# A nanobody against an acyl-CoA thioesterase

This site on an alphaproteobacterial acyl-CoA thioesterase poses a problem of mixed chemistry. Prolines, methionines and aromatic rings lie among charged side chains and loop backbone, so a nanobody must cover nonpolar surface while accommodating polar groups.

Target sequence: MSLPKILAAAEAGGDSLTASIPDTWMQGRTAYGGLTAALALEAAMRSQPDLPPLRSAQIAFVGPLAGEVTVKTELLRRGRTAAFIEAQVFTDGKLGLKALFVFMVGLESSIDYAASARPEVPNYADAAPAMANPDPKFFTGNLEYRHALPLEERHTPDFMRWVRLNERDGLDPMVELMAIGDALPPAAMALFERPGPISSMTWQINLLAAAPATTDGWWLSRSTADLARHGSSSQLMQHWNADREPVMSGIQSVAIFV

Starting nanobody: QLQLVESGGGLVQPGGSLRLSCEASGFTFSDSSMAWYRQAPGKQRELVAFILSRGFSNYADSVKGRFTISRDNAKNTVYLQMNSLRPEDTAIYYCAKIIWYWSTLFRLYWGKGTPVTVSS

Backbone model:
Amino acid sequence: MSLPKILAAAEAGGDSLTASIPDTWMQGRTAYGGLTAALALEAAMRSQPDLPPLRSAQIAFVGPLAGEVTVKTELLRRGRTAAFIEAQVFTDGKLGLKALFVFMVGLESSIDYAASARPEVPNYADAAPAMANPDPKFFTGNLEYRHALPLEERHTPDFMRWVRLNERDGLDPMVELMAIGDALPPAAMALFERPGPISSMTWQINLLAAAPATTDGWWLSRSTADLARHGSSSQLMQHWNADREPVMSGIQSVAIFV
Amino acid sequence: QLQLVESGGGLVQPGGSLRLSCEASGFTFSDSSMAWYRQAPGKQRELVAFILSRGFSNYADSVKGRFTISRDNAKNTVYLQMNSLRPEDTAIYYCAKIIWYWSTLFRLYWGKGTPVTVSS
């Protein structure tokens, strides 16, 4: 069941949203963090009329989420230029995710600055497909990946891929970005000598475009780890559209169990 | 010590068939995912087919319907049956062991390769 179908089947009730997470969206014992964050954002957006664009999100992955989930929202503040909405996601009454979303209008400014160079990588049409384990319990079966960096063995904690959802019809662009924004392998895995467990703990997200858009669902994503020690990793995350315009950036704290 | 030894390559006419074999040692073969890759002169190595320990398999679009990957766990061997061969199938064919770190992240251990030439 695709993300658009999960959202279409979800039941709204005042300041809540109830949805069912299929096993095809799992990542080990919990649902994929991009999906649960996307459900939280959808619930927040349904809870209030006429919200300005999403500007930022702060997410804590508190516990496992699976099966039937309930998203509860609370408006913390709404002024002329910004709204703050909290969302919490529960499985069986237990908290699994907590998010703070900030929605903000674009304001007139004397500042217009971007530091980042556009990535010099093959276009998605020329990029080699990433080989995927076809086990149906991996959420990655809902996405398509193509390598943006050369096909060589990697021992540096720096991954870059073109990513899209297989089914995207009717999604708000911010919900789509949330869903793909956590889709790369954790960068610290490049440092592992053998397979081992890993878990995202927190995710800070900044939106860099008020109306992000792309071609044919393709987004360019990069994840890098700048520190991994003592069972923890700091991971920087960057996203562009098909034209290499920046759309989202973030950071995760990631637990590593090797 | 991990070893992968390919055999069965050679010269064949277009439309012909070859069967490649890869004998594995130094690891638990029945628990491992295996792949065939190929490298044409002047090109990068590309995936041809892979097979999971449980028998699920997948193919590059360019070989679907013509090539079949299979495994014999009793012999620690993976096979590539290549039918309806074309000149563009000319390459060195490599056996590889796949080690999955994540659903779309893995490392490869390579065999020595076996050459296949398809020419009229």

All structures and changes in binding described here come from computation, not experiment. Residues are numbered sequentially along each chain, without an antibody scheme. Each round makes one substitution in the incumbent, the best design so far, and only a variant that outperforms it is carried forward.

## Round 1: I99V

Ile99, in the binder's CDR3, rests against target Pro195. Shortened to valine, it gives a variant that outperforms the start in silico and becomes the incumbent. Val99 keeps the proline contact, suggesting that the extra carbon is unnecessary. Binder Arg107 also comes against the like-charged target Arg154, which does not readily explain the gain.

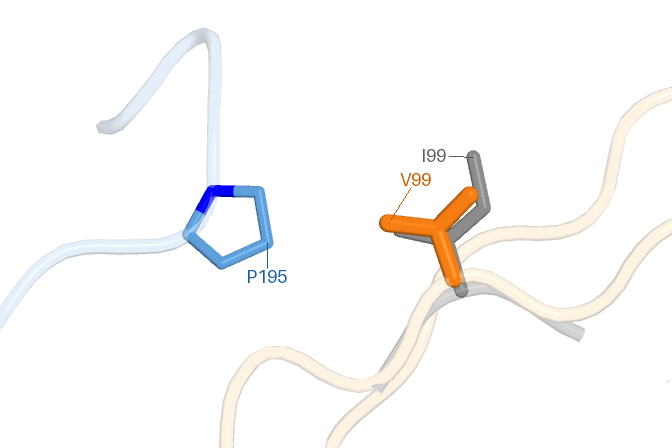
I99V beside Pro195, with the old side chain gray, the new one orange and target residues blue. The close-ups each come from a single predicted structure, whose polar contacts are dashed; the text follows the consensus of the predictions, so the two can differ.

## Round 2: R107Q

Glutamine replaces CDR3 Arg107, which touches target Arg154 and hydrogen-bonds to the backbone of Ala190 and Phe192. The variant underperforms severely in silico. No reliable pose emerges, but a shorter, neutral side chain plausibly cannot maintain those backbone bonds.

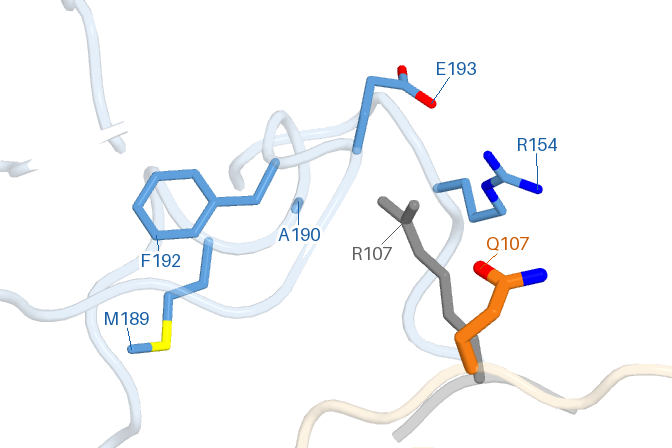
R107Q overlaid on the incumbent's pose, near target Arg154, Ala190 and Phe192.

## Round 3: T104I

CDR3 Thr104 touches target Ala132 and hydrogen-bonds to Arg161 through both backbone and side chain. With isoleucine here, the design underperforms in silico. Ile104 packs more widely, against target Ala132, Thr140, Tyr145 and Pro185, but both bonds to Arg161 disappear. The added nonpolar contact apparently does not repay their loss.

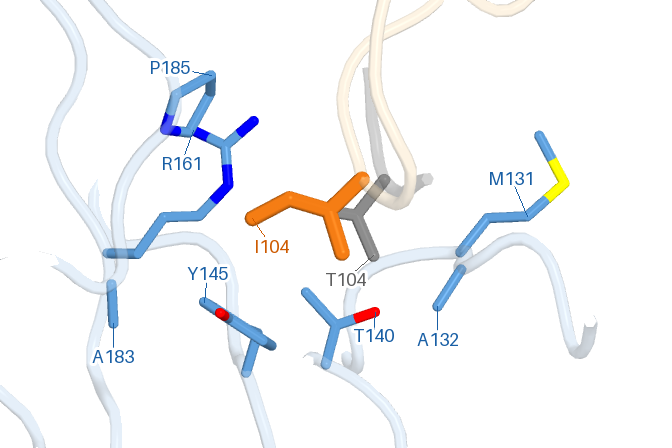
T104I among target Ala132, Thr140, Tyr145, Arg161 and Pro185.

## Round 4: L52V

In CDR2, valine replaces Leu52, which lies against target Asn133 and Pro134. This variant outperforms the incumbent in silico and takes its place. Val52 touches only Pro134, while binder Phe56 gains contact with target Asp135 and Pro136. The smaller residue may let CDR2 settle more closely along this loop.

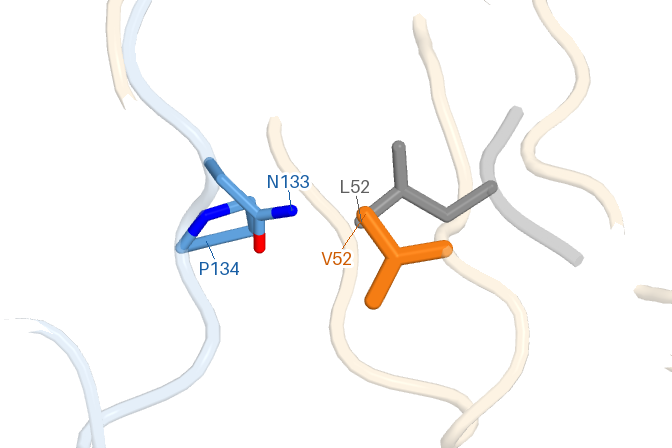
L52V beside target Asn133 and Pro134.

## Round 5: Y101D

CDR3 Tyr101 lies along the target from Phe192 to Pro195 and hydrogen-bonds to the backbone of Glu193. Substituting aspartate makes the design underperform by a wide margin in silico. The binder cannot be placed with confidence. Loss of the ring's packing is a likely cause, perhaps compounded by repulsion from Glu193.

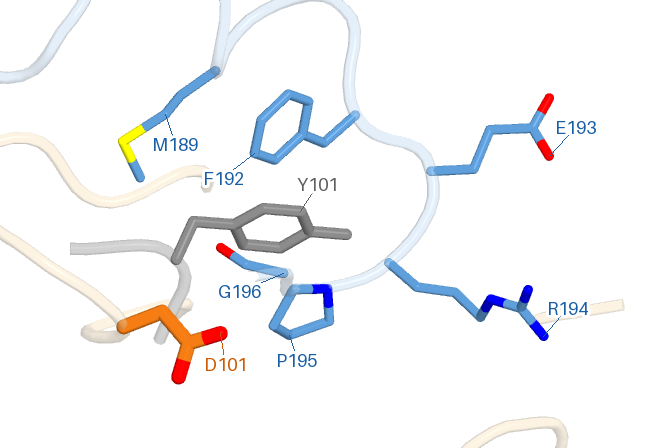
Y101D with target Phe192, Glu193, Arg194 and Pro195.

## Round 6: S57T

Ser57 in CDR2, which only grazes target Pro134, becomes threonine. The two designs perform about equally in silico, and serine stays. Thr57 is just as peripheral, so its added methyl group probably has little to act on.

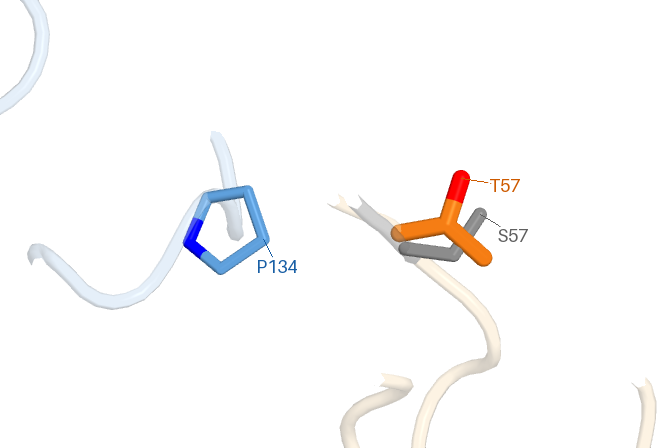
S57T near target Pro134.

## Round 7: T104I

Isoleucine again replaces binder Thr104, now with Val52 present. Here the threonine already touches target Ala132, Thr140 and Tyr145 while bonding to Arg161. In silico, the variant again underperforms. It adds contact with target Pro185 and forfeits the Arg161 bonds, reinforcing the inference that polar pairing matters more here than bulk.

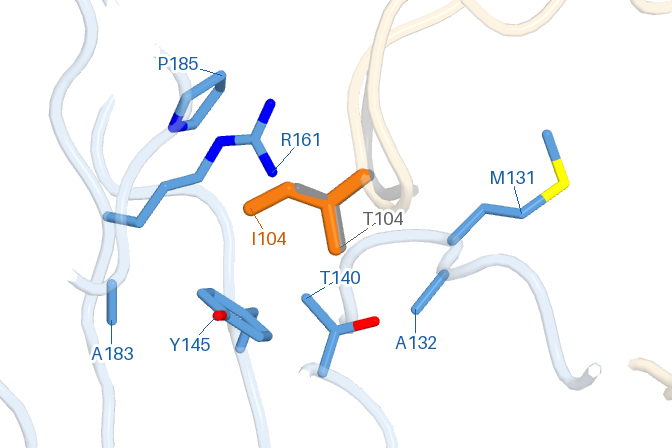
T104I in the Val52 background, with target Thr140, Tyr145, Arg161 and Pro185.

## Round 8: V52S

Binder Val52, which sits against target Pro134, changes to serine. The result underperforms the incumbent in silico. Ser52 still touches the proline and even adds a hydrogen bond to target Asp135. That bond must compete with water, and may be worth less than valine's nonpolar cover of the proline ring.

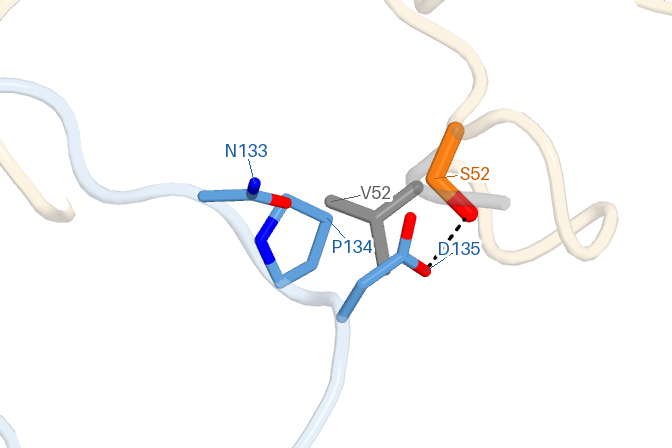
V52S beside target Asn133, Pro134 and Asp135.

## Round 9: R107Y

Tyrosine takes the place of binder Arg107, the hydrogen-bond donor to the backbone of target Ala190 and Phe192. This design greatly underperforms in silico and yields no trustworthy pose. Together with the glutamine result, this suggests that the site needs arginine's reach and charged, multiple-donor tip.

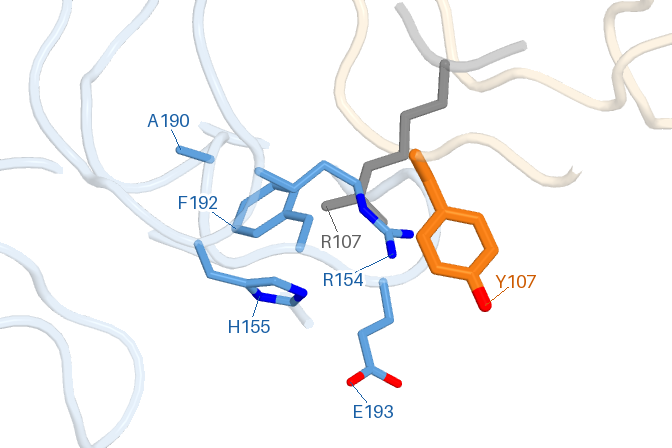
R107Y near target Arg154, His155, Ala190 and Phe192.

## Round 10: W102T

CDR3 Trp102 spreads across target Gln27, Phe139, Pro185, Pro186, Met189 and Ile198. A variant with threonine here roughly matches the incumbent in silico, and tryptophan is retained. Thr102 reaches only Pro185 and Met189, so the large ring's other contacts seem to bring little net benefit.

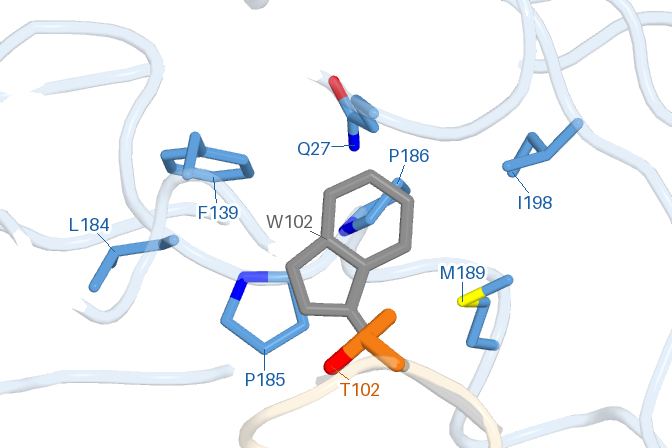
W102T among target Gln27, Phe139, Pro185, Pro186, Met189 and Ile198.

## Round 11: W100F

Phenylalanine replaces CDR3 Trp100, which covers target Met131, Ala132 and Asn133. The smaller aromatic underperforms in silico. Phe100 keeps only the Asn133 contact, probably because a single ring spans less of the loop than an indole does.

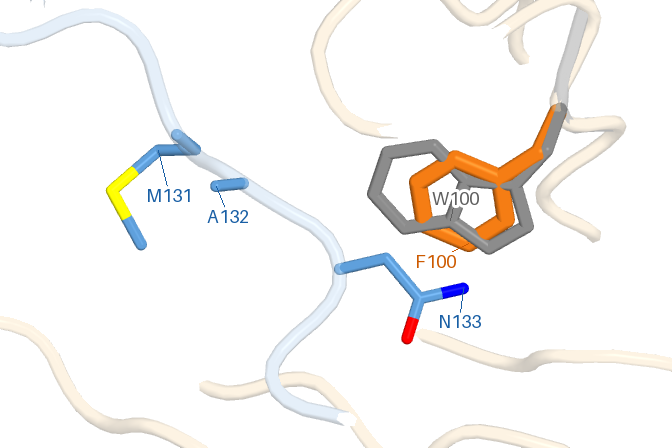
W100F along target Met131, Ala132 and Asn133.

## Round 12: F106L

CDR3 Phe106, whose packing partner is target Met131, becomes leucine. In silico the variant underperforms heavily, and its placement is too uncertain to assign contacts. Aromatic rings associate favorably with methionine sulfur, and a branched aliphatic chain may be a poor substitute.

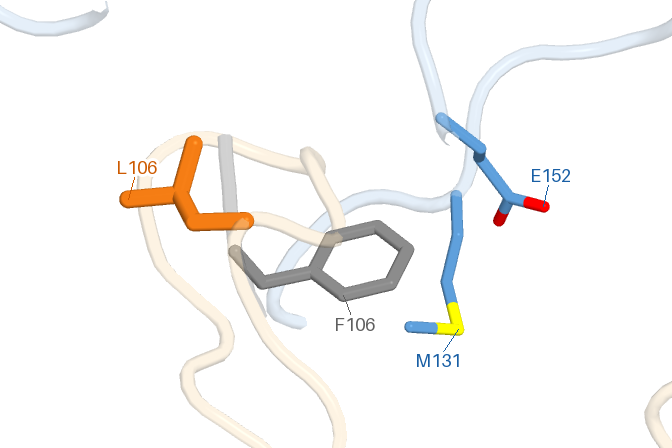
F106L overlaid on the incumbent's pose, near target Met131 and Glu152.

## Round 13: F106K

Binder Phe106, set against target Met131, is next exchanged for lysine. This variant also underperforms sharply in silico. Lys106 still reaches Met131, so contact alone is evidently insufficient. As with leucine, the missing flat ring is the likely cause.

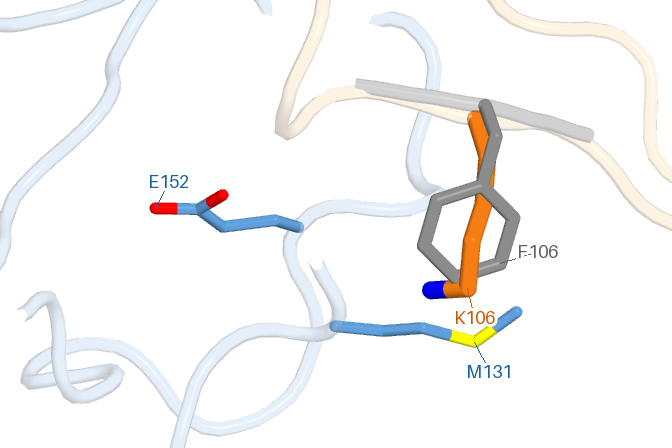
F106K with target Met131 and Glu152.

## Round 14: F50M

Methionine replaces CDR2 Phe50, which meets target Met131 and Pro134. The new design outperforms the incumbent in silico and succeeds it. Met50 has the same partners, so the contacts leave the gain unexplained, although a flexible chain might fit them more comfortably.

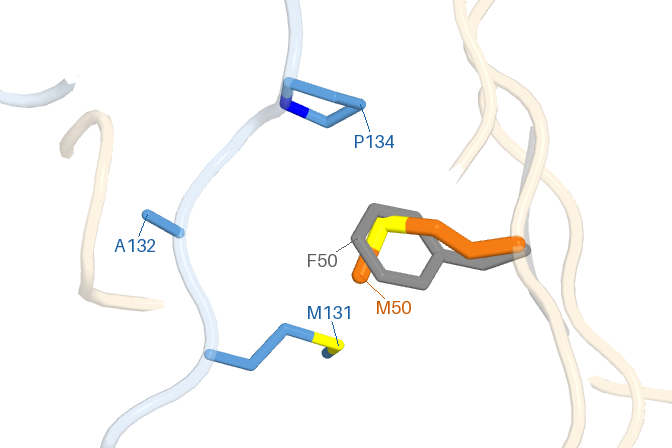
F50M beside target Met131, Ala132 and Pro134.

## Round 15: W102P

Binder Trp102, now touching target Gln27, Phe139, Pro185, Pro186 and Met189, becomes proline. The variant underperforms drastically in silico. The pose shifts, Pro102 meets only target Phe138, and binder Tyr101 loses its contacts with target Phe192, Glu193 and Arg194. Because threonine is tolerated here, proline's backbone constraint is a likelier cause than its size.

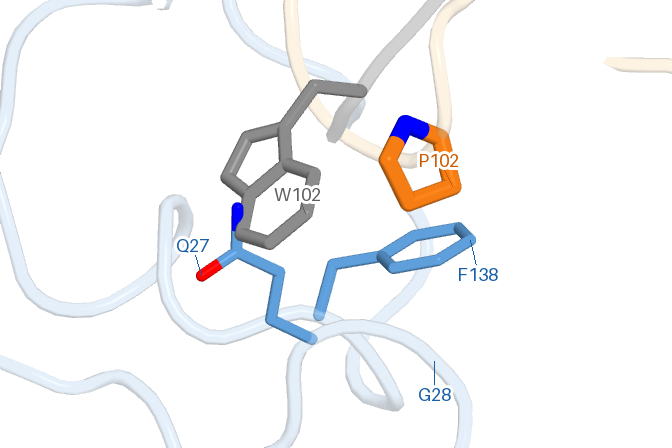
W102P with the earlier binder overlaid on the variant's pose, near target Gln27, Gly28 and Phe138.

## Round 16: V52L

With Met50 in place, binder Val52, resting on target Pro134, reverts to leucine. The reversion underperforms in silico. Leu52 touches more of the target, from Asn133 to Asp135, but binder Arg54 loses its packing against Asp135. As round 4 suggests, the larger residue may keep its neighbors from seating well.

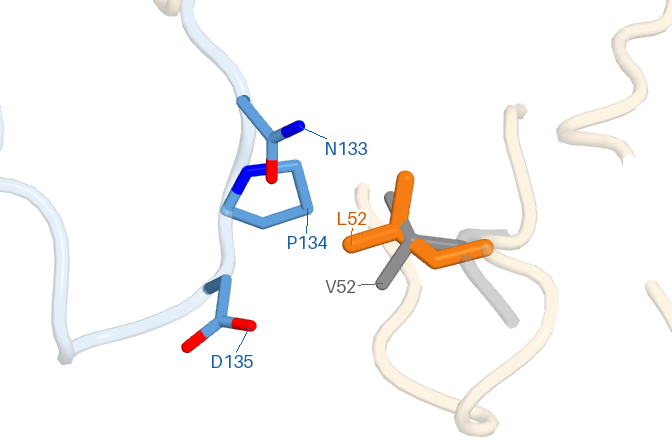
V52L beside target Asn133, Pro134 and Asp135.

## The resulting design

The best design is I99V+L52V+F50M, which far outperforms the start in silico and has a confidently predicted interface.

Final sequence: QLQLVESGGGLVQPGGSLRLSCEASGFTFSDSSMAWYRQAPGKQRELVAMIVSRGFSNYADSVKGRFTISRDNAKNTVYLQMNSLRPEDTAIYYCAKIVWYWSTLFRLYWGKGTPVTVSS

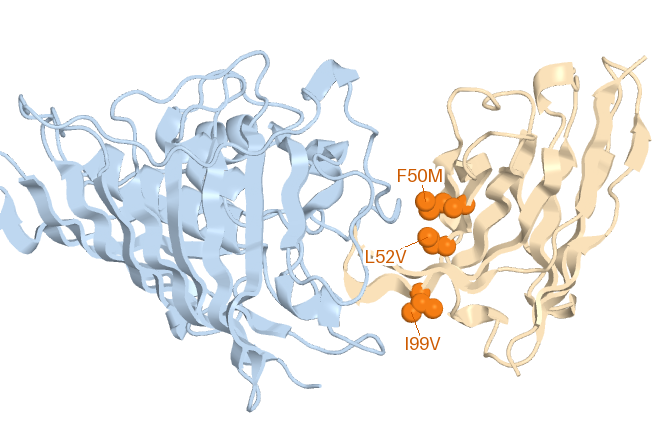
The final complex, with the target pale blue, the binder pale orange and the I99V+L52V+F50M side chains as orange spheres.

## What this target wants from a binder

The predictions favor an interface carried by CDR3, with aromatic side chains laid against target loops: Trp100 on Ala132 and Asn133, Tyr101 along Phe192 to Pro195, and Phe106 on Met131. They also favor specific polar partners, with binder Thr104 bonded to target Arg161 and binder Arg107 to the backbone of Ala190 and Phe192. Binder Ser103 and Leu105 add modelled hydrogen bonds and packing, respectively, but neither is varied.

Beside the target's prolines, compact or flexible nonpolar residues are preferred: Val52 and Met50 at Pro134, and Val99 at Pro195. Binder position 57 accepts serine or threonine, and position 102 tryptophan or threonine.

The predictions disfavor proline at 102, aspartate at 101, nonaromatic residues at 106, a smaller ring at 100, and substitutions that give up the hydrogen bonds at 104 or 107. Extra contact alone is a poor guide to predicted binding at this site.